A phenylalanine on one of the target's strands lies beneath the binder's second helix, with hydrophobic and acidic residues around it. The target is the antitoxin SocA-like Panacea domain-containing protein from Pontiella, possibly a single domain of it, and the design is a 65-residue minibinder.

Target sequence: MKTPKGIVLKYDDSSALSSLFKNLLEKAKDMGQDSCGTWYHAKMMHYLTLAIMEMALKEPLQGGKTVGSSPEYQTWQYFYDRLTIYITQTPTEALIRKCAENLSSNKSPVVVTSYKGAVSADNLAEAQNISDRIDIFEIEQFIATNIWEICRFTCANRKITVSQLVEKYNAIVDAHETDPSLGLVMG

Starting binder: MITLEEARRAYRRRRALRPVSYGFRWALIKFDVFLRRDGDDRAEEILRRIARHYGREFEEVLRRY

Computed backbone of the complex, before any changes:
Amino acid sequence: MKTPKGIVLKYDDSSALSSLFKNLLEKAKDMGQDSCGTWYHAKMMHYLTLAIMEMALKEPLQGGKTVGSSPEYQTWQYFYDRLTIYITQTPTEALIRKCAENLSSNKSPVVVTSYKGAVSADNLAEAQNISDRIDIFEIEQFIATNIWEICRFTCANRKITVSQLVEKYNAIVDAHETDPSLGLVMG
Amino acid sequence: MITLEEARRAYRRRRALRPVSYGFRWALIKFDVFLRRDGDDRAEEILRRIARHYGREFEEVLRRY
Repeated sequence: MKTPKGIVLKYDDSSALSSLFKNLLEKAKDMGQDSCGTWYHAKMMHYLTLAIMEMALKEPLQGGKTVGSSPEYQTWQYFYDRLTIYITQTPTEALIRKCAENLSSNKSPVVVTSYKGAVSADNLAEAQNISDRIDIFEIEQFIATNIWEICRFTCANRKITVSQLVEKYNAIVDAHETDPSLGLVMG
Repeated sequence: MITLEEARRAYRRRRALRPVSYGFRWALIKFDVFLRRDGDDRAEEILRRIARHYGREFEEVLRRY
């Protein structure tokens, strides 16, 4: 009970922030899939995105429905203001078509995904002639960018900001999971 | 100095501007959200932060348009 299961985040001021989260996401990838076939990597990406966006916007996102039918291609859909935010490890052509539909409804589609997913989404958006109207973010860079902006680009507040992200991430994991295995412990 | 009008123009064309950093694109998205949510004074505060850290990208954007 004193030592909960979880993933250790070894914080070091000298390390690039994107490398810190790359290492965490690699650990989640090594955990494989849950009993329903959803990748732990995708779940961590999902919860990190929720945490960092709530920190950045100072309000939680609305929604949380899954889009599509496959646990392997799990996509979560959220809303905030005019934003329609899709979180997925693997964007599909169908997702990009849905982004095109959002544009027709005066919504601004945002896709948060993996490095390989961002390349794929970019190619698909270009093929559909909407690449200049949707925003595609790779999760490791997206988190790093937001932490720097939240700490006002000063190293003095960087560790505190990462701690705040971990705290919010863990609260989200606790709300969505009965098993704390995706939880983070700051080292 | 970057004005609200220039920032709105940059926001509308944010993906067409090559190359545009993650930080600049995300900052423009937040600017648009906060402008609608919190009004001009809050949006101008966000613009001052953008100008401090992304000013060269902003100048490049405005020069092209």

All structures and outcomes are computed predictions, untested by experiment. Each trial mutates the parent, the best design so far, and is compared with it. Mutated residues belong to the binder, and their contact partners to the target.

Trial 1 makes R15->Y, R25->N and R42->N. R15 hydrogen-bonds to the target backbone at S131 and I134, R25 does so at I136, and R42 has no steady partner. The variant ranks lower. Y15 and N25 both hydrogen-bond to D135, perhaps a poor exchange for the backbone bonds.

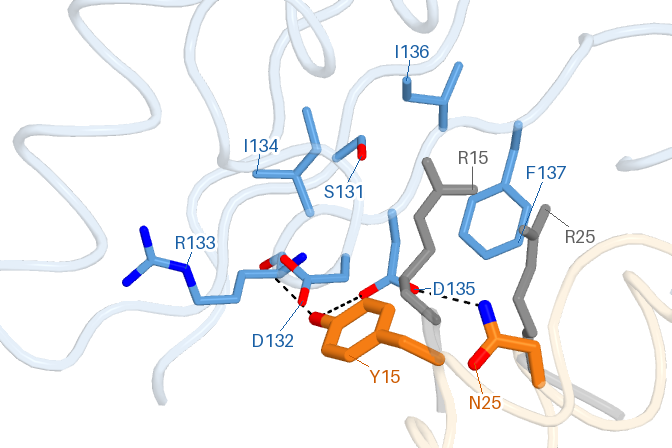
R15->Y and R25->N near target S131 to F137, with old side chains gray, new ones orange and target residues blue. Dashes in these pictures mark polar contacts in a single prediction; the description keeps to bonds found in a majority of the models.

Trial 2 combines I29->V, F34->L and R36->Q. I29 rests on target L83, D135 and F137, F34 touches L57, and R36 forms a salt bridge with D81. The predicted effect is strongly negative. No reliable complex emerges; smaller hydrophobic side chains and the lost charge may both contribute.

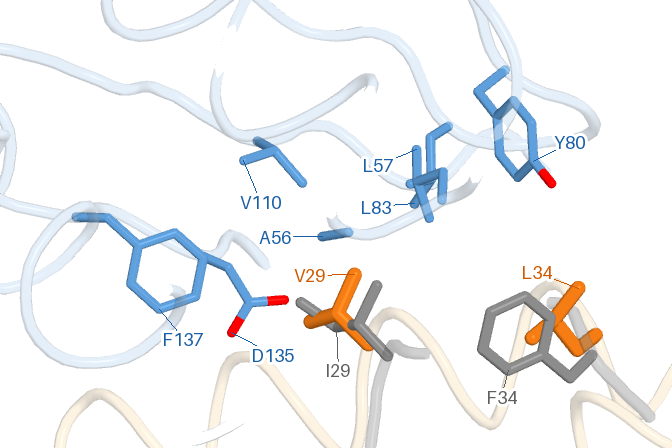
I29->V and F34->L beside target L57, L83 and F137.

Trial 3 introduces A27->H, R37->V and H53->W. A27 grazes target E149, R37 bonds to E59, Y80 and the L57 backbone, and H53 lies against F153. This design ranks far lower and cannot be placed with confidence. Valine cannot replace arginine's polar bonds, though added bulk elsewhere could also matter.

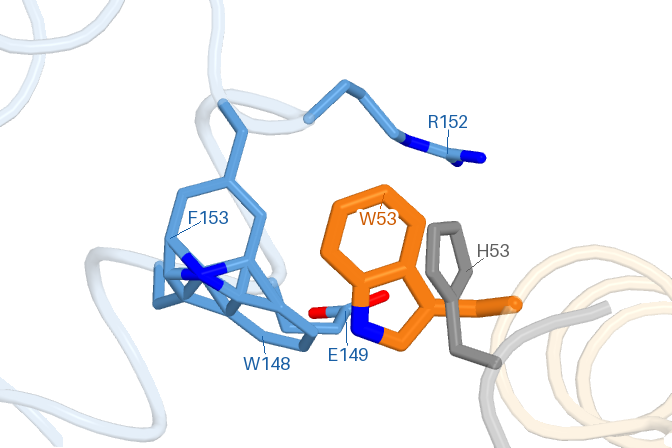
H53->W near target W148, R152 and F153.

Trial 4 tests A16->R, W26->Y and H53->F. A16 has no regular contact, H53 touches target F153, and W26 nestles among M53, F137 and F142 while hydrogen-bonding to N146. The set is predicted to be very damaging. Its placement is uncertain, possibly because tyrosine underfills the tryptophan site.

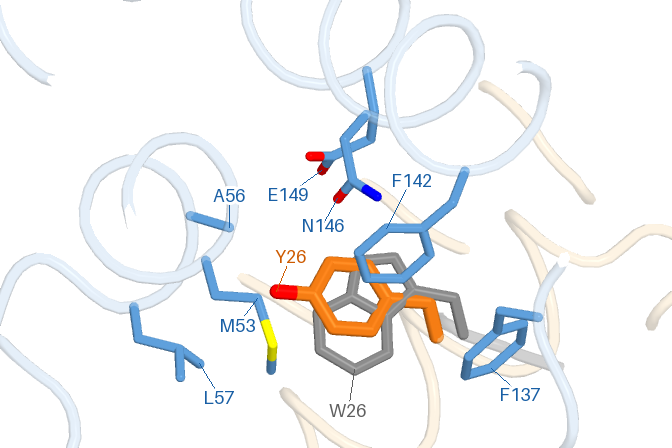
W26->Y among target M53, F137, F142 and N146.

In trial 5, R15->L and R25->E replace the arginines that bond to the target backbone around D135. The ranking falls sharply, with no dependable binding geometry. Leucine's side chain cannot hydrogen-bond, and glutamate may repel D135.

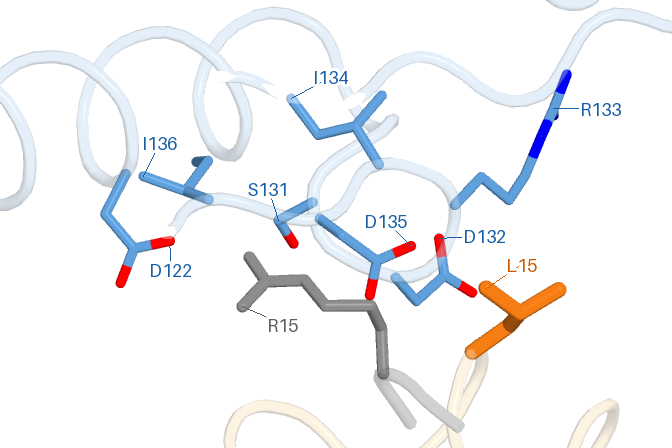
R15->L, overlaid on the parent's pose, near target S131 to I136.

Trial 6 pairs Y22->P with R49->F. Y22 lies against target F137, E138 and Q141, while R49 sits near the similarly charged R152. The variant ranks higher and becomes the parent. P22 retains contact with F137, and F49 settles against E149 and F153. Exchanging repulsion for aromatic packing plausibly helps, although neither mutation is tested alone.

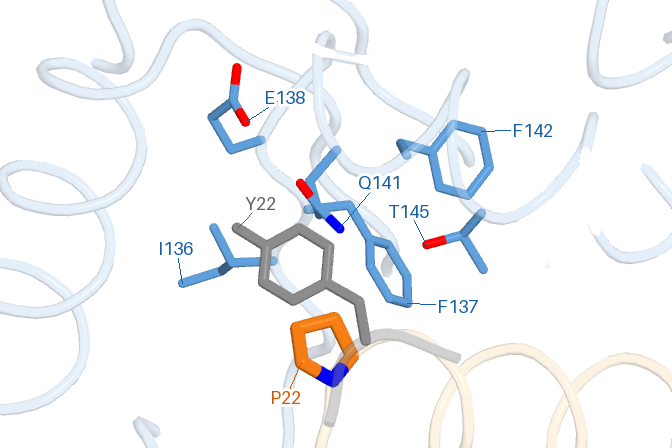
Y22->P beside target F137, E138 and Q141.

Trial 7 makes L4->I, R15->K and K30->L. L4 has no steady partner, R15 now engages target S108, D132, R133 and D135, and K30 pairs with E149. The predicted effect is positive, and all three carry forward. K15 touches D132 and bonds to the S131 backbone, L30 brushes L57, and binder E45 and I46 reach F153. With salt bridges lost, the contacts do not readily explain the gain.

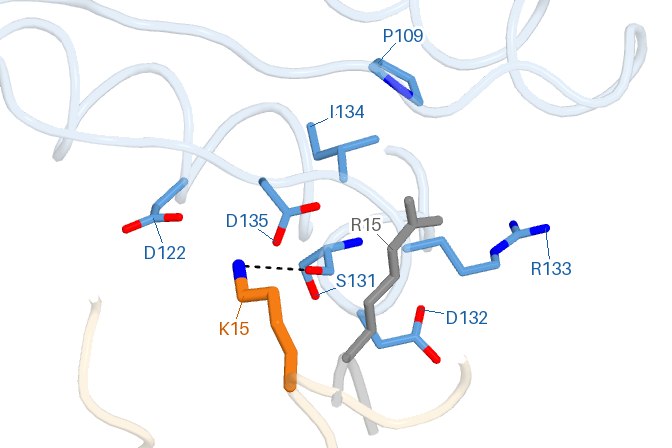
R15->K near target S131, D132 and D135.

Trial 8 brings R14->F, F24->L and H53->N. R14 bonds to target S108 and D135, F24 skims E149, and H53 now rests on W148 and R152. The result ranks below the parent. N53 keeps W148 and hydrogen-bonds to R152, L24 lacks a partner, and F14 only grazes D135. Losing R14's polar bonds is a likely cost.

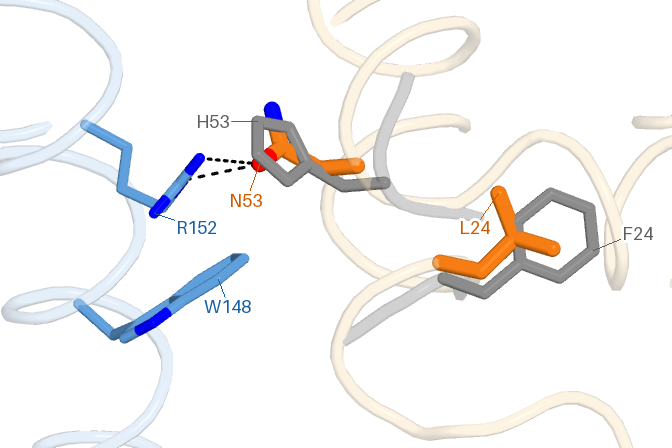
H53->N and F24->L, with target W148 and R152.

Trial 9 applies R25->K and R36->Y. R25 bonds to target D135 and the I136 backbone, while R36 pairs with D81 and leans on R82. The pair is predicted to be highly damaging. K25 preserves the salt bridge but not the backbone bond, and Y36 scarcely reaches D81; either loss could be responsible.

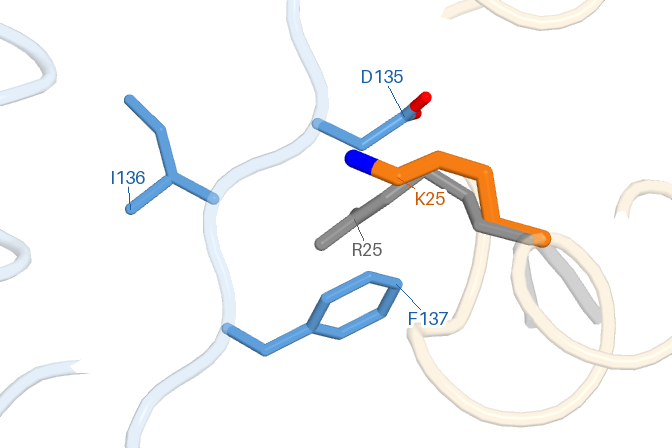
R25->K beside target D135, I136 and F137.

Trial 10 combines F24->L, A27->S and D32->E. F24 and A27 lightly touch target E149, and D32 sits near the likewise negative D81. The mutations are predicted to be advantageous and pass into the parent. S27 hydrogen-bonds to E149, while L24 and E32 have no lasting contacts. The new bond, reduced repulsion or both may account for the gain.

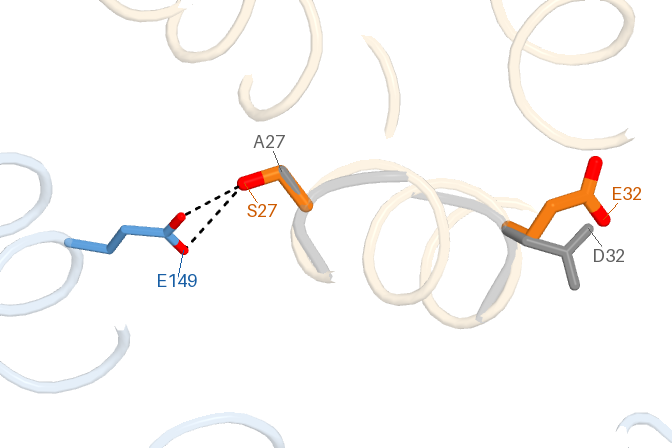
A27->S and D32->E, with target E149.

Trial 11 tests R37->E and Y54->F. R37 bonds to target L57, E59 and Y80, and Y54 hydrogen-bonds to E149. The predicted effect is large and negative. E37 faces the acidic E59 and D81, and F54, lacking the hydroxyl, lies against W148. Repulsion probably compounds the loss of hydrogen bonds.

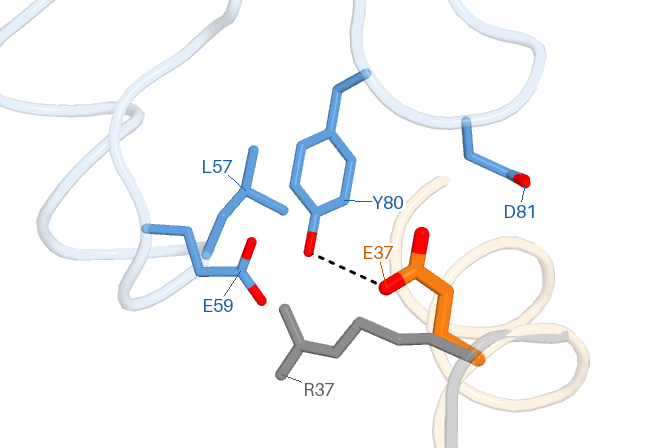
R37->E among target L57, E59, Y80 and D81.

Trial 12 introduces S27->W, R36->N and E45->D. S27 bonds to target E149, R36 pairs with D81, and E45 just reaches F153. The design ranks much lower, and its docking is unresolved. Tryptophan may crowd a small site, while asparagine forfeits the salt bridge.

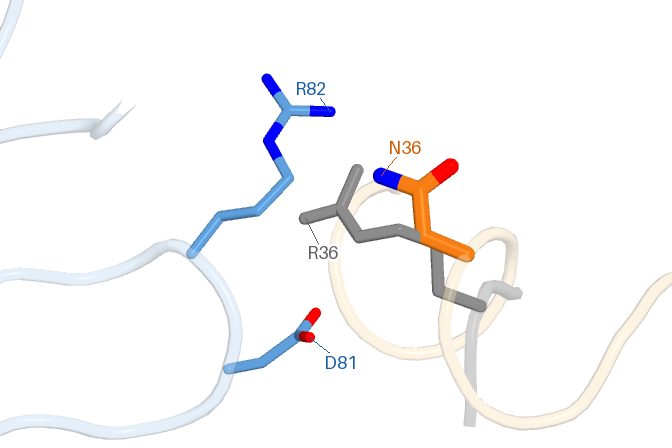
R36->N beside target D81 and R82.

Trial 13 makes K15->R, G23->N and R36->K. K15 rests on target S131 and D132, G23 skims T145 and E149, and R36 contacts D81 and R82. The predicted effect is negative. Yet R15 gains a salt bridge to D135, N23 bonds to T145, and K36 still pairs with D81, so the contacts offer no clear explanation.

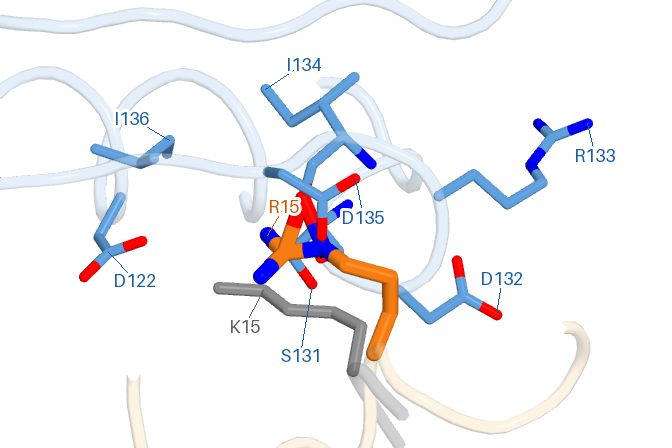
K15->R near target D132, I134 and D135.

Trial 14 applies R14->N, W26->F and F49->Y. R14 bonds to target S108 and D135, W26 occupies the site by F142 and N146, and F49 covers E149, R152 and F153. The variant falls far below the parent, without a trustworthy pose. As in trial 4, a smaller ring at position 26 is a plausible but unisolated cause.

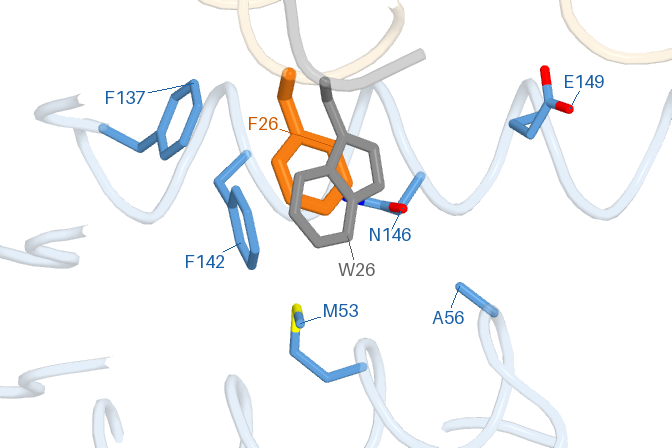
W26->F among target M53, F137, F142 and N146.

Trial 15 joins Y11->K, R36->N and R37->E. Y11 brushes target S108, and the arginines pair with D81 and E59. These mutations are predicted to be severely damaging. K11 has no stable contact, N36 hardly meets D81 or R82, and E37 approaches D81. This acidic patch again appears to prefer positive partners.

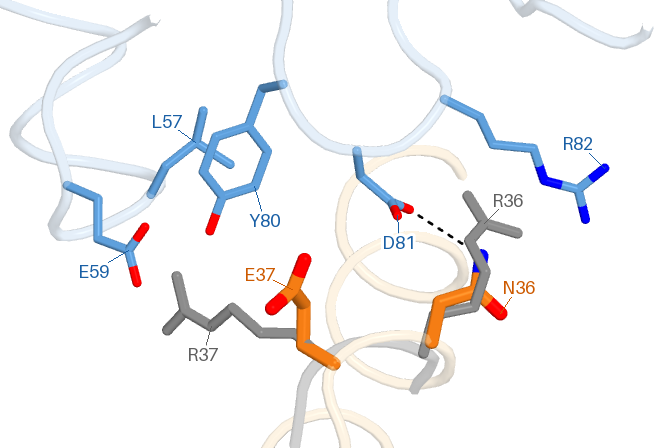
R37->E and R36->N near target E59, D81 and R82.

Trial 16 tests Y11->F, E45->F and H53->S. Y11 and E45 graze target S108 and F153 respectively, and H53 lies on W148 and R152. The design ranks lower. F11 lacks a partner, F45 presses on F153, and S53 touches W148 and bonds to R152. Binder R52 now nears target R152 and binder Y54 loses its packing against E149, which may outweigh the new contacts.

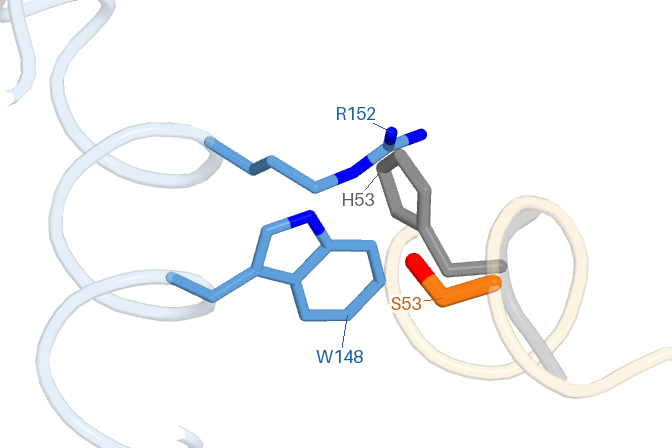
H53->S beside target W148 and R152.

Trial 17 combines R14->I, R18->F and H53->L. R14 bonds to target S108 and D135, the loop residue R18 has no steady partner, and H53 contacts W148 and R152. A strongly negative effect is predicted. Neither I14 nor F18 engages the target consistently, and L53 keeps only W148. Losing the R14 bonds may again contribute.

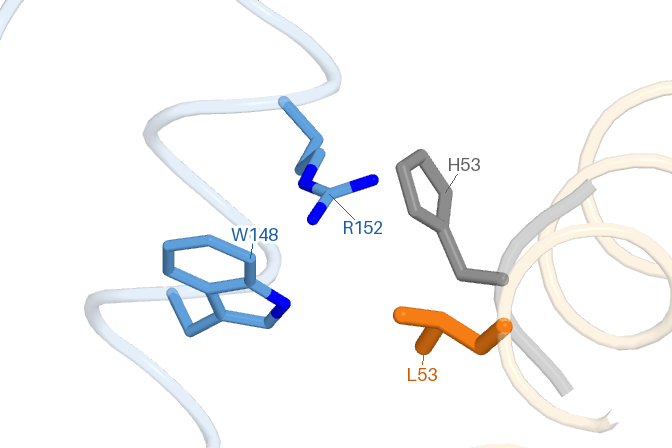
H53->L beside target W148 and R152.

The best design overall comes from trial 10 and ranks far higher than the start. It carries L4->I, R15->K, Y22->P, F24->L, A27->S, K30->L, D32->E and R49->F.

Final binder: MITIEEARRAYRRRKALRPVSPGLRWSLILFEVFLRRDGDDRAEEILRFIARHYGREFEEVLRRY

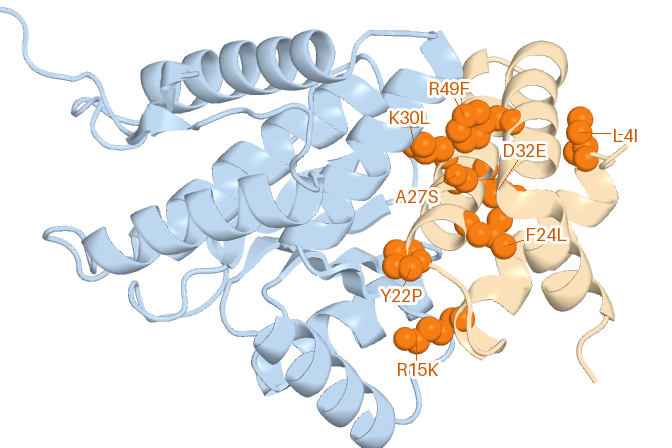
The final complex, with the target pale blue, the binder pale orange and side chains that differ from the start as orange spheres.

The predictions favor a second helix with a hydrophobic center: tryptophan at binder position 26 against target M53, F137, F142 and N146, with binder P22, I29, V33 and F34 covering target F137, L83, Y80 and L57. Around it they favor arginines, at 14 and 25 for target D135, at 36 for D81 and at 37 for E59. Along the target helix from W148 to F153, the preferred binder offers phenylalanine at 49, histidine at 53, and hydroxyls at 27 and 54 for E149.

They disfavor acidic residues at 25 or 37, smaller rings at 26, bulk at 27, and replacement of H53 or those arginines, even where new contacts appear. Because every trial changes several residues, each single-position preference remains an inference.